The binder covers a mostly helical face of an anti-sigma factor antagonist from Mycolicibacterium, where nonpolar side chains lie among a few polar and charged ones. It is an antibody Fv, and its VH and VL chains are each numbered sequentially, not by an antibody scheme.

Target sequence: MVVLTATGVIDSTTAPALYGAAAVAVKKDPEGFVFDFTTVELLTSAGIQVLITTMRMLGPDVGFAVAADGPATSRQLETTGVTEHIGLHPTLERALDAVTGRSAQS

Starting design: VH: EVQLVESGGGLVQPGGSLRLSCAASGFTLSFYFLHWVRQAPGKGLEWVAATNDLTDLETYADSVKGRFTISADTSKNTAYLQMNSLRAEDTAVYYCARTKNFFSDTFAYWGQGTLVTVSS VL: DIQMTQSPSSLSASVGDRVTITCRASQSVVFMLAWYQQKPGKAPKLLIYSTDSLASGVPSRFSGSRSGTDFTLTISSLQPEDFATYYCQQDLRGFTFGQGTKVEIK

Structure prediction before any mutation:
Amino acid sequence: MVVLTATGVIDSTTAPALYGAAAVAVKKDPEGFVFDFTTVELLTSAGIQVLITTMRMLGPDVGFAVAADGPATSRQLETTGVTEHIGLHPTLERALDAVTGRSAQS
Amino acid sequence: EVQLVESGGGLVQPGGSLRLSCAASGFTLSFYFLHWVRQAPGKGLEWVAATNDLTDLETYADSVKGRFTISADTSKNTAYLQMNSLRAEDTAVYYCARTKNFFSDTFAYWGQGTLVTVSS
Amino acid sequence: DIQMTQSPSSLSASVGDRVTITCRASQSVVFMLAWYQQKPGKAPKLLIYSTDSLASGVPSRFSGSRSGTDFTLTISSLQPEDFATYYCQQDLRGFTFGQGTKVEIK
């Protein structure tokens, strides 16, 4: 299980570092992967591209989710339609539950 | 300036093997996804494989899984496509392509292509 | 897999005409849709990425748009150099090209 926590602004100047961290984590062949964006202040299209590229690198058999609950993060994901493909949860605990399958069993 | 130069195409019999090369210049290959895309004569584009040295990621189209192997030699800034068990339907021009940036998958840079003909 | 269906397969038009080409995804690809131009004997050239963003050096007569799973490439005033085959491509899950649309000058 990988949890990758980000803070502040995710834009074209900061997205490269987020991608680099994601790439290192994907190389570890995780059973599940969660981005914790609960303390992210602003998520732009560059950050959304990192999410999509990470999902693609992990493949369909690895659980993948995002934790976010704010107007400049979760709403950006909802309005773009990305939530049709990437699980969005308001807390890290709920995102972890979804990726590990615990909520699906209860 | 970004350049990609494919080589290694030619005529090969069914069941044979060929190794394609993509020599990159103007950028460091290891940071980018590098792709192979092919086009059969008179047909459309088909994605074949991708590699990213930073993540050790290799992905393949279902049509080539188990037969083709993509790789890179970062010391030579060159990517390779090893094609084994070749079939007539593999006949195509093979392009290598680089993405727009290192976390994107739009093909902003293309080589000139190299022709592979699989025929008896 | 996400299938991309282009229409029409070919068209003939005069210089100055407004040309539209449509690409339909079999499921949502969000904004992850690119357009390429290919001239005979040449490699493809990226025209538009992320639905409506022009690639560097591409004339402003090219534009892209989306309505749900339908994507449109528009050439507002066809020029002689626009005689080519055009391909759409999704890059949300895998890399699937449309079958192409050949634009011929009358």

At the start, VH lies over the target's stretch from A15 to K27, and VL over the stretch from T80 to H85. Both chains reach the helical segment that includes the target's I48 to M57. All structures and effects on binding described here are computed predictions, not measurements. Each candidate is made from, and compared with, the best design so far, called the template.

## Candidate 1: VH 33, VL 30 and VL 93

Three mutations, F to S at VH position 33, V to H at VL position 30 and R to L at VL position 93, are together predicted to weaken binding greatly. In the template, VH F33 packs against the target's T53 and M57, and VL V30 against T80, G81 and V82. VL R93 touches M55 and hydrogen-bonds to the backbone of H85. The candidate has no dependable pose, and the loss cannot be assigned to any one mutation.

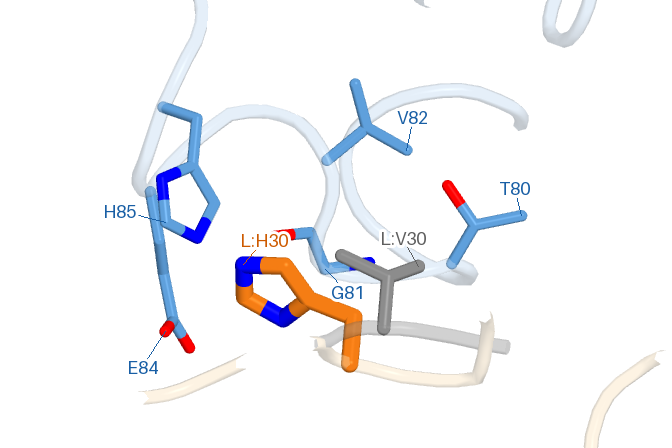
V to H at VL position 30, with the old side chain in gray, the new one in orange, and target residues including T80, G81 and V82 in blue. Each close-up shows one of several predicted models, with close polar atoms joined by dashes; a bond that most other predictions lack is treated as absent in the text.

## Candidate 2: VH 103

Changing F to S at VH position 103 is predicted to weaken binding sharply. In the template, this CDR-H3 ring contacts the target's A15, Y19, Q49 and V50, bridging two helices, while its backbone hydrogen-bonds to T53. No reliable pose emerges with serine, which is probably too small and polar to fill that space.

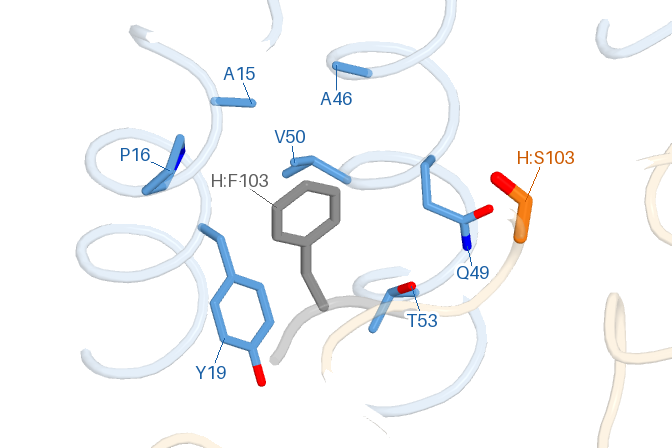
F to S at VH position 103, laid onto the template's pose, near target A15, Y19, Q49 and V50.

## Candidate 3: VL 92

With L to R at VL position 92, predicted binding is much weaker. The leucine in CDR-L3 rests against the target's I52 and H85. The candidate's placement is uncertain, but a long, charged side chain plausibly suits this partly nonpolar site poorly.

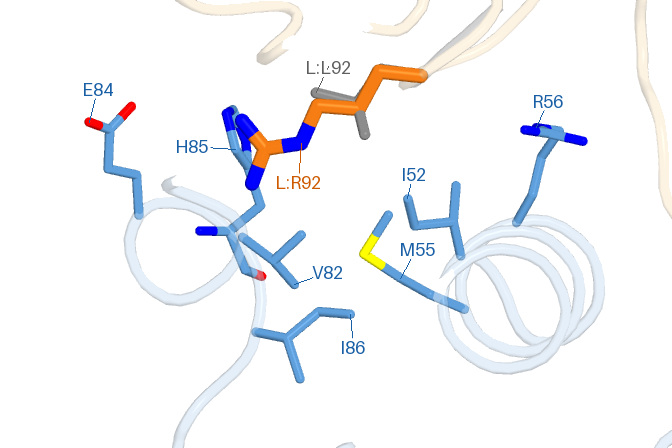
L to R at VL position 92, overlaid on the template's pose, near target I52, R56 and H85.

## Candidate 4: VL 93

The mutation R to Q at VL position 93 is predicted to weaken binding. Arginine lies against the target's M55 and donates a hydrogen bond to the H85 backbone. Glutamine can also donate hydrogen bonds, but it is shorter and uncharged and may not reach as well. Without a trustworthy pose, this remains an inference.

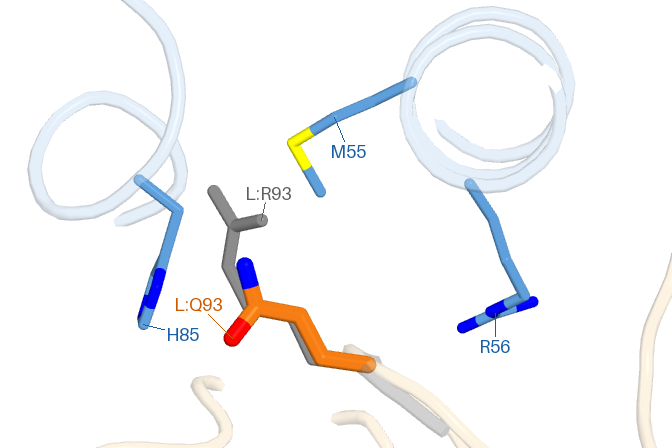
R to Q at VL position 93, with target M55, R56 and H85.

## Candidate 5: VH 55

Replacing T with D at VH position 55 is predicted to weaken binding substantially. This CDR-H2 threonine sits against the target's A23 and M57, both nonpolar. The new contacts cannot be read reliably, though pressing a carboxylate onto such a patch would likely cost it favorable interactions with water.

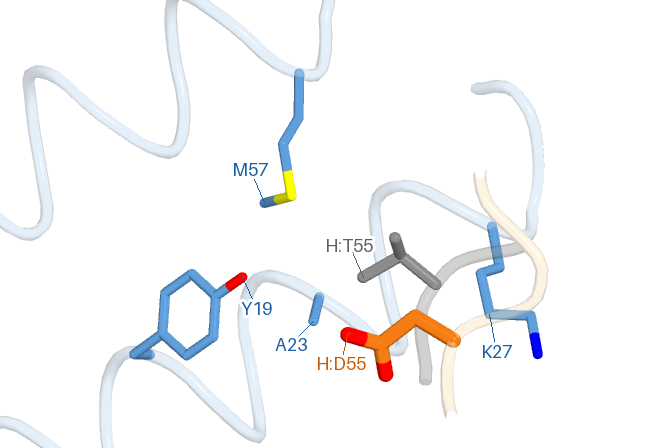
T to D at VH position 55, among target Y19, A23, K27 and M57.

## Candidate 6: VH 102

For F to L at VH position 102, the prediction is weaker binding. The CDR-H3 phenylalanine packs against the target's P16 and Y19. Leucine keeps the nonpolar character but lacks the flat aromatic face, which may matter beside those rings. The candidate settles into no clear pose that could confirm this.

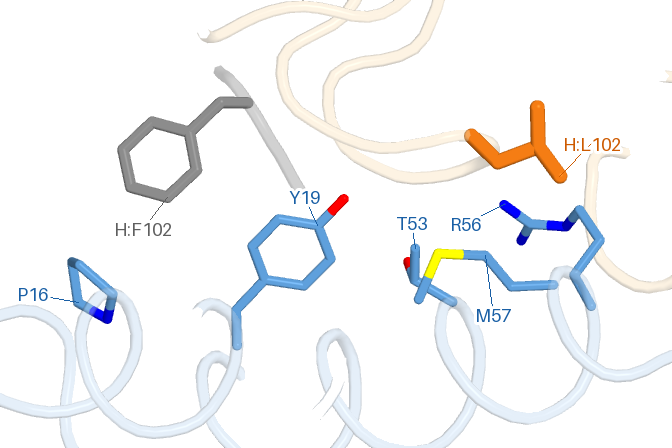
F to L at VH position 102, laid onto the template's pose, near target P16 and Y19.

## Candidate 7: VH 57

Changing L to Y at VH position 57 is predicted to strengthen binding greatly. Both side chains pack against the target's M57, and an aromatic ring may offer methionine a better surface. Elsewhere, VH N52 gains a hydrogen bond to Y19, while VH F102 loses contact with P16, VL F31 with T80, and VL R93 with M55. These shifts do not fully explain so large a gain. This candidate becomes the template.

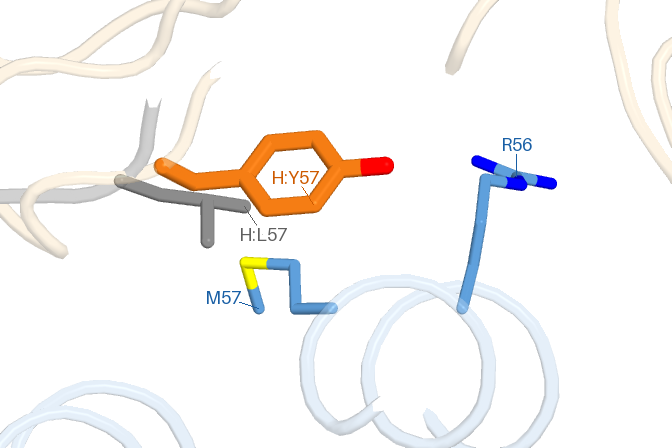
L to Y at VH position 57, beside target R56 and M57.

## Candidate 8: VL 30

The mutation V to A at VL position 30 is predicted to strengthen binding. Valine in the template touches the target's T80 and V82. Alanine keeps only V82, but the neighboring VL F31 regains its contact with T80. A smaller side chain may let CDR-L1 settle more comfortably against this part of the target. The alanine is carried forward in the new template.

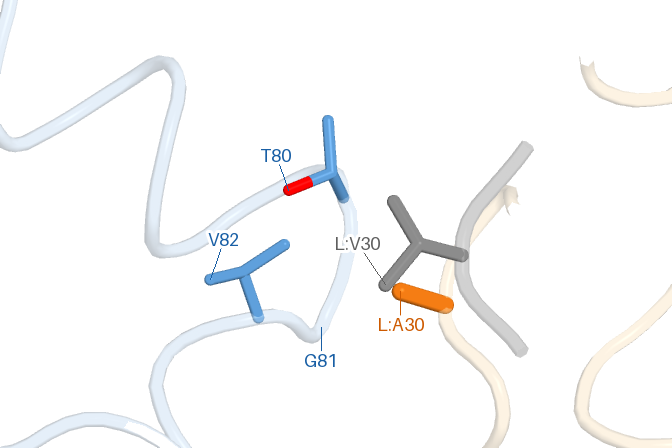
V to A at VL position 30, facing target T80, G81 and V82.

## Candidate 9: VH 33

With F to W at VH position 33, predicted binding weakens sharply. Tryptophan contacts the target's T53 and M57, just as phenylalanine does. VH Y57 gains a hydrogen bond to the R56 backbone, but VH D56 loses its salt bridge with K27. The larger ring in CDR-H1 may displace CDR-H2 enough to break that pair.

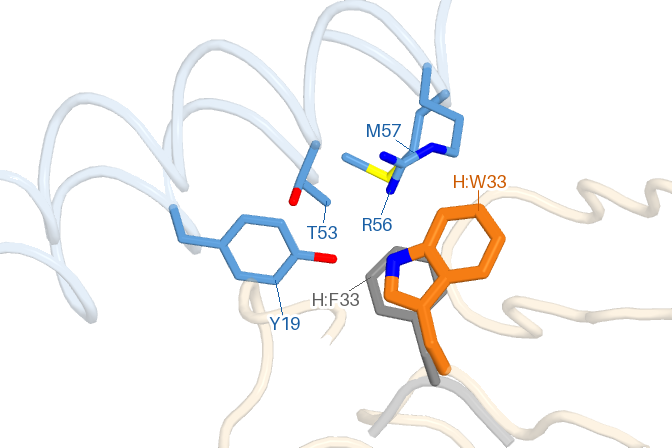
F to W at VH position 33, with target Y19, T53, R56 and M57.

## Candidate 10: VH 104

Exchanging S for H at VH position 104 is predicted to weaken binding by a wide margin. The serine only grazes the target's Q49, so lost contacts hardly explain the result, and the histidine variant has no dependable pose. A larger side chain may crowd the target helix or distort CDR-H3.

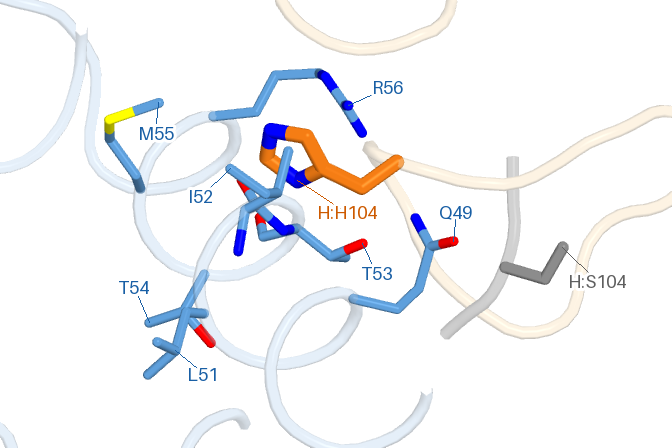
S to H at VH position 104, overlaid on the template's pose, near target Q49, I52 and T53.

## Candidate 11: VH 103

A change from F to T at VH position 103 is predicted to weaken binding greatly. In this template the ring contacts the target's A15, P16, Y19, A46, Q49 and V50, and the backbone still bonds to T53. As with serine, the pose becomes unreliable. Threonine's extra methyl group is apparently no substitute for a ring spanning two helices.

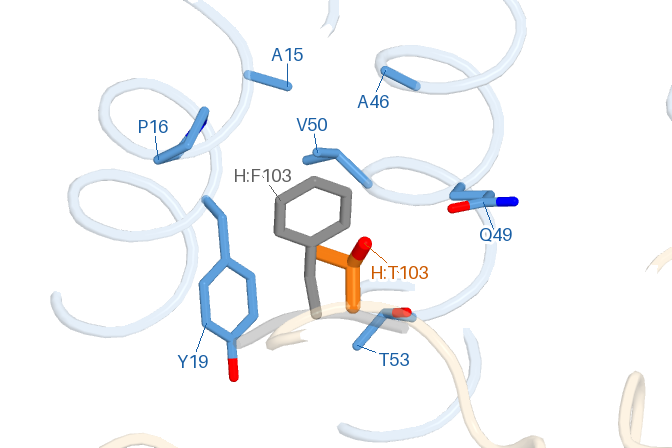
F to T at VH position 103, among target A15, P16, Y19, A46, Q49 and V50.

## Candidate 12: VH 56, 103 and 105

Three VH mutations, D to V at position 56, F to R at position 103 and D to A at position 105, give much weaker predicted binding. They remove the salt bridges from VH D56 to the target's K27 and from VH D105 to its R56, and replace the bridging ring with a charged side chain. No clear pose results. Losing the ring could be enough, so the value of either salt bridge remains unresolved.

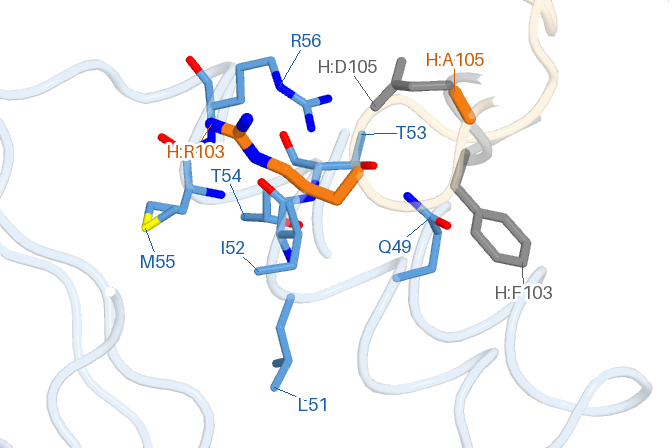
F to R at VH position 103 and D to A at VH position 105, laid onto the template's pose, near target Q49, T53 and R56.

## Candidate 13: VH 106, VL 91 and VL 92

Together, T to Y at VH position 106, D to N at VL position 91 and L to I at VL position 92 are predicted to strengthen binding. The tyrosine brushes the target's Q49, whereas threonine has no lasting contact. Asparagine keeps aspartate's backbone hydrogen bond to R56, an interaction that needs no side-chain charge. Leucine in this template touches only H85, but isoleucine reaches I52 too, and VL S28 gains packing against E84.

Better nonpolar packing is a plausible contributor, but no mutation is isolated. All three pass into the new template.

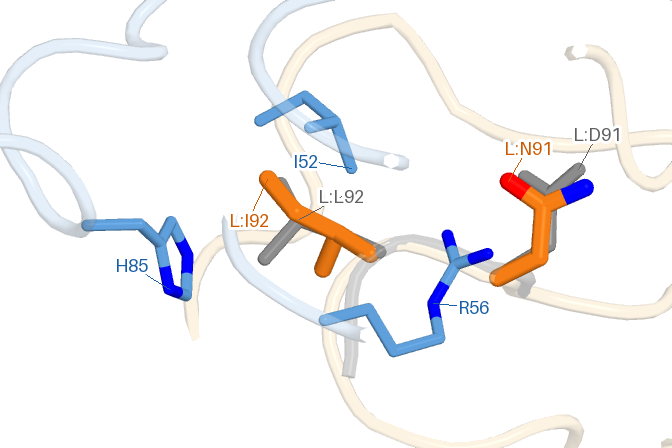
L to I at VL position 92 and D to N at VL position 91, with target I52, R56 and H85.

## Candidate 14: VH 57

Replacing Y with K at VH position 57 is predicted to weaken binding. Lysine gives up the tyrosine's contact with the target's M57, instead touching V26 and forming a salt bridge with D29. The new charge pair apparently does not repay the loss of aromatic packing against methionine.

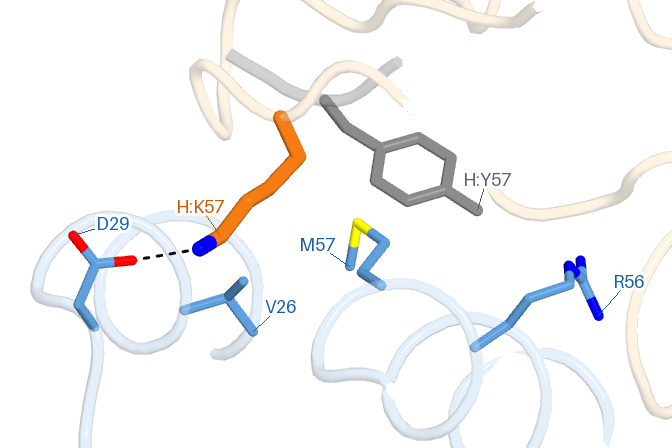
Y to K at VH position 57, with target V26, D29, R56 and M57.

## Candidate 15: VH 33, VH 55 and VL 51

Combining F to W at VH position 33, T to V at VH position 55 and T to A at VL position 51 is predicted to weaken binding. Tryptophan keeps the target's T53 and M57, adds R56 and hydrogen-bonds to Y19. Valine keeps A23 and M57, and neither residue at VL position 51 steadily touches the target. Elsewhere, VH L54 gains a backbone hydrogen bond to K27, VH Y57 bonds to the R56 backbone, and VL M32 reaches I48.

However, VL N91 loses its bond to R56, and VH D56 again loses its salt bridge with K27. The resemblance to candidate 9 makes tryptophan the likeliest cause, and shows that added contacts need not improve a design.

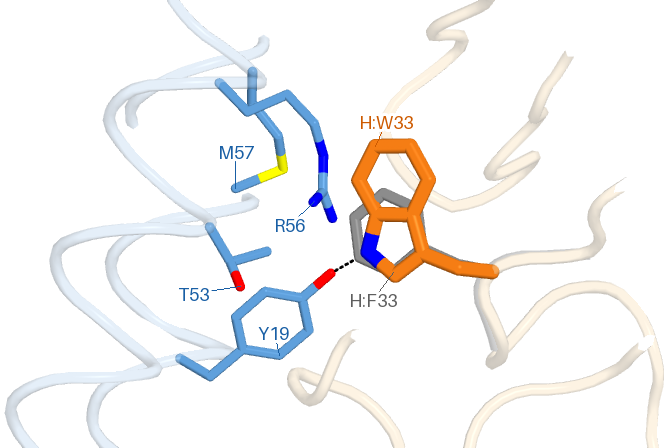
F to W at VH position 33, surrounded by target Y19, T53, R56 and M57.

## Candidate 16: VH 55

On its own, T to V at VH position 55 leaves predicted binding essentially unchanged. Valine is similar in shape to threonine and touches the same target residues, A23 and M57. The hydroxyl therefore seems dispensable, and the earlier loss with aspartate probably reflects charge or shape. The template is retained.

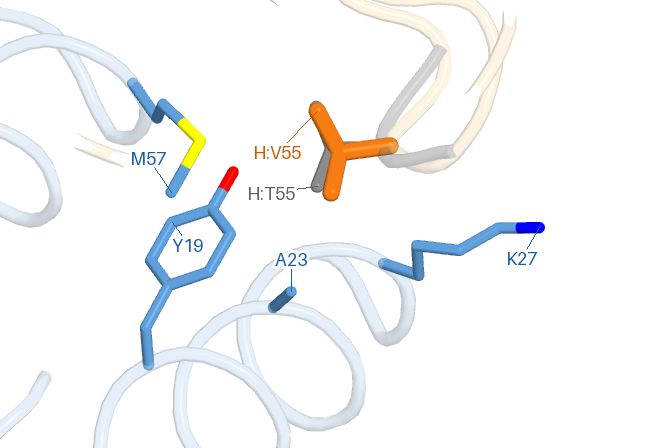
T to V at VH position 55, near target Y19, A23, K27 and M57.

## The final design and what the target favors

The best design is candidate 13, which is predicted to bind far more strongly than the start and has a confidently modelled interface. It differs from the start by Y57 and Y106 in VH, and A30, N91 and I92 in VL.

Final design: VH: EVQLVESGGGLVQPGGSLRLSCAASGFTLSFYFLHWVRQAPGKGLEWVAATNDLTDYETYADSVKGRFTISADTSKNTAYLQMNSLRAEDTAVYYCARTKNFFSDYFAYWGQGTLVTVSS VL: DIQMTQSPSSLSASVGDRVTITCRASQSVAFMLAWYQQKPGKAPKLLIYSTDSLASGVPSRFSGSRSGTDFTLTISSLQPEDFATYYCQQNIRGFTFGQGTKVEIK

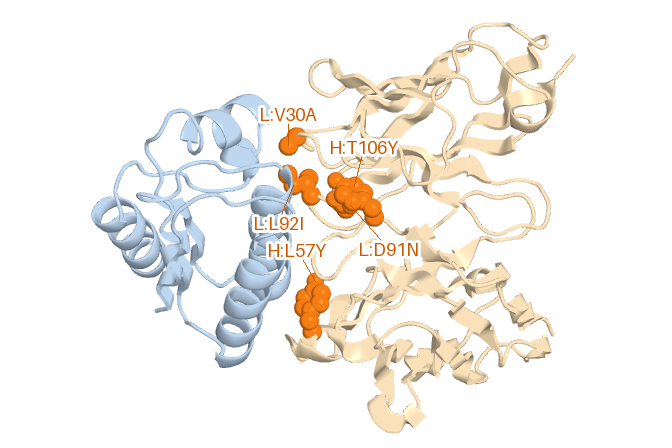
The whole final complex, with the target in pale blue, the binder in pale orange, and the side chains that differ from the start as orange spheres.

The predictions favor aromatic side chains across the VH half of the interface. VH F103 spans the site around the target's Y19 and V50, with VH F102 also against Y19. The target's M57 is best served by phenylalanine at VH 33, tyrosine at VH 57 and a compact, uncharged threonine or valine at VH 55. The salt bridges from VH D56 to K27 and VH D105 to R56 persist in the best design, although neither is tested alone.

On VL, the predictions favor a small alanine at position 30 beside the target's G81 and V82, a branched nonpolar residue at 92 against I52 and H85, and arginine at 93 for hydrogen bonding to H85.

They disfavor small polar replacements at VH 103, leucine at VH 102, and the extra bulk of tryptophan at VH 33 or histidine at VH 104. They also disfavor charge where the binder meets nonpolar surface, as with aspartate at VH 55, lysine at VH 57 and arginine at VL 92.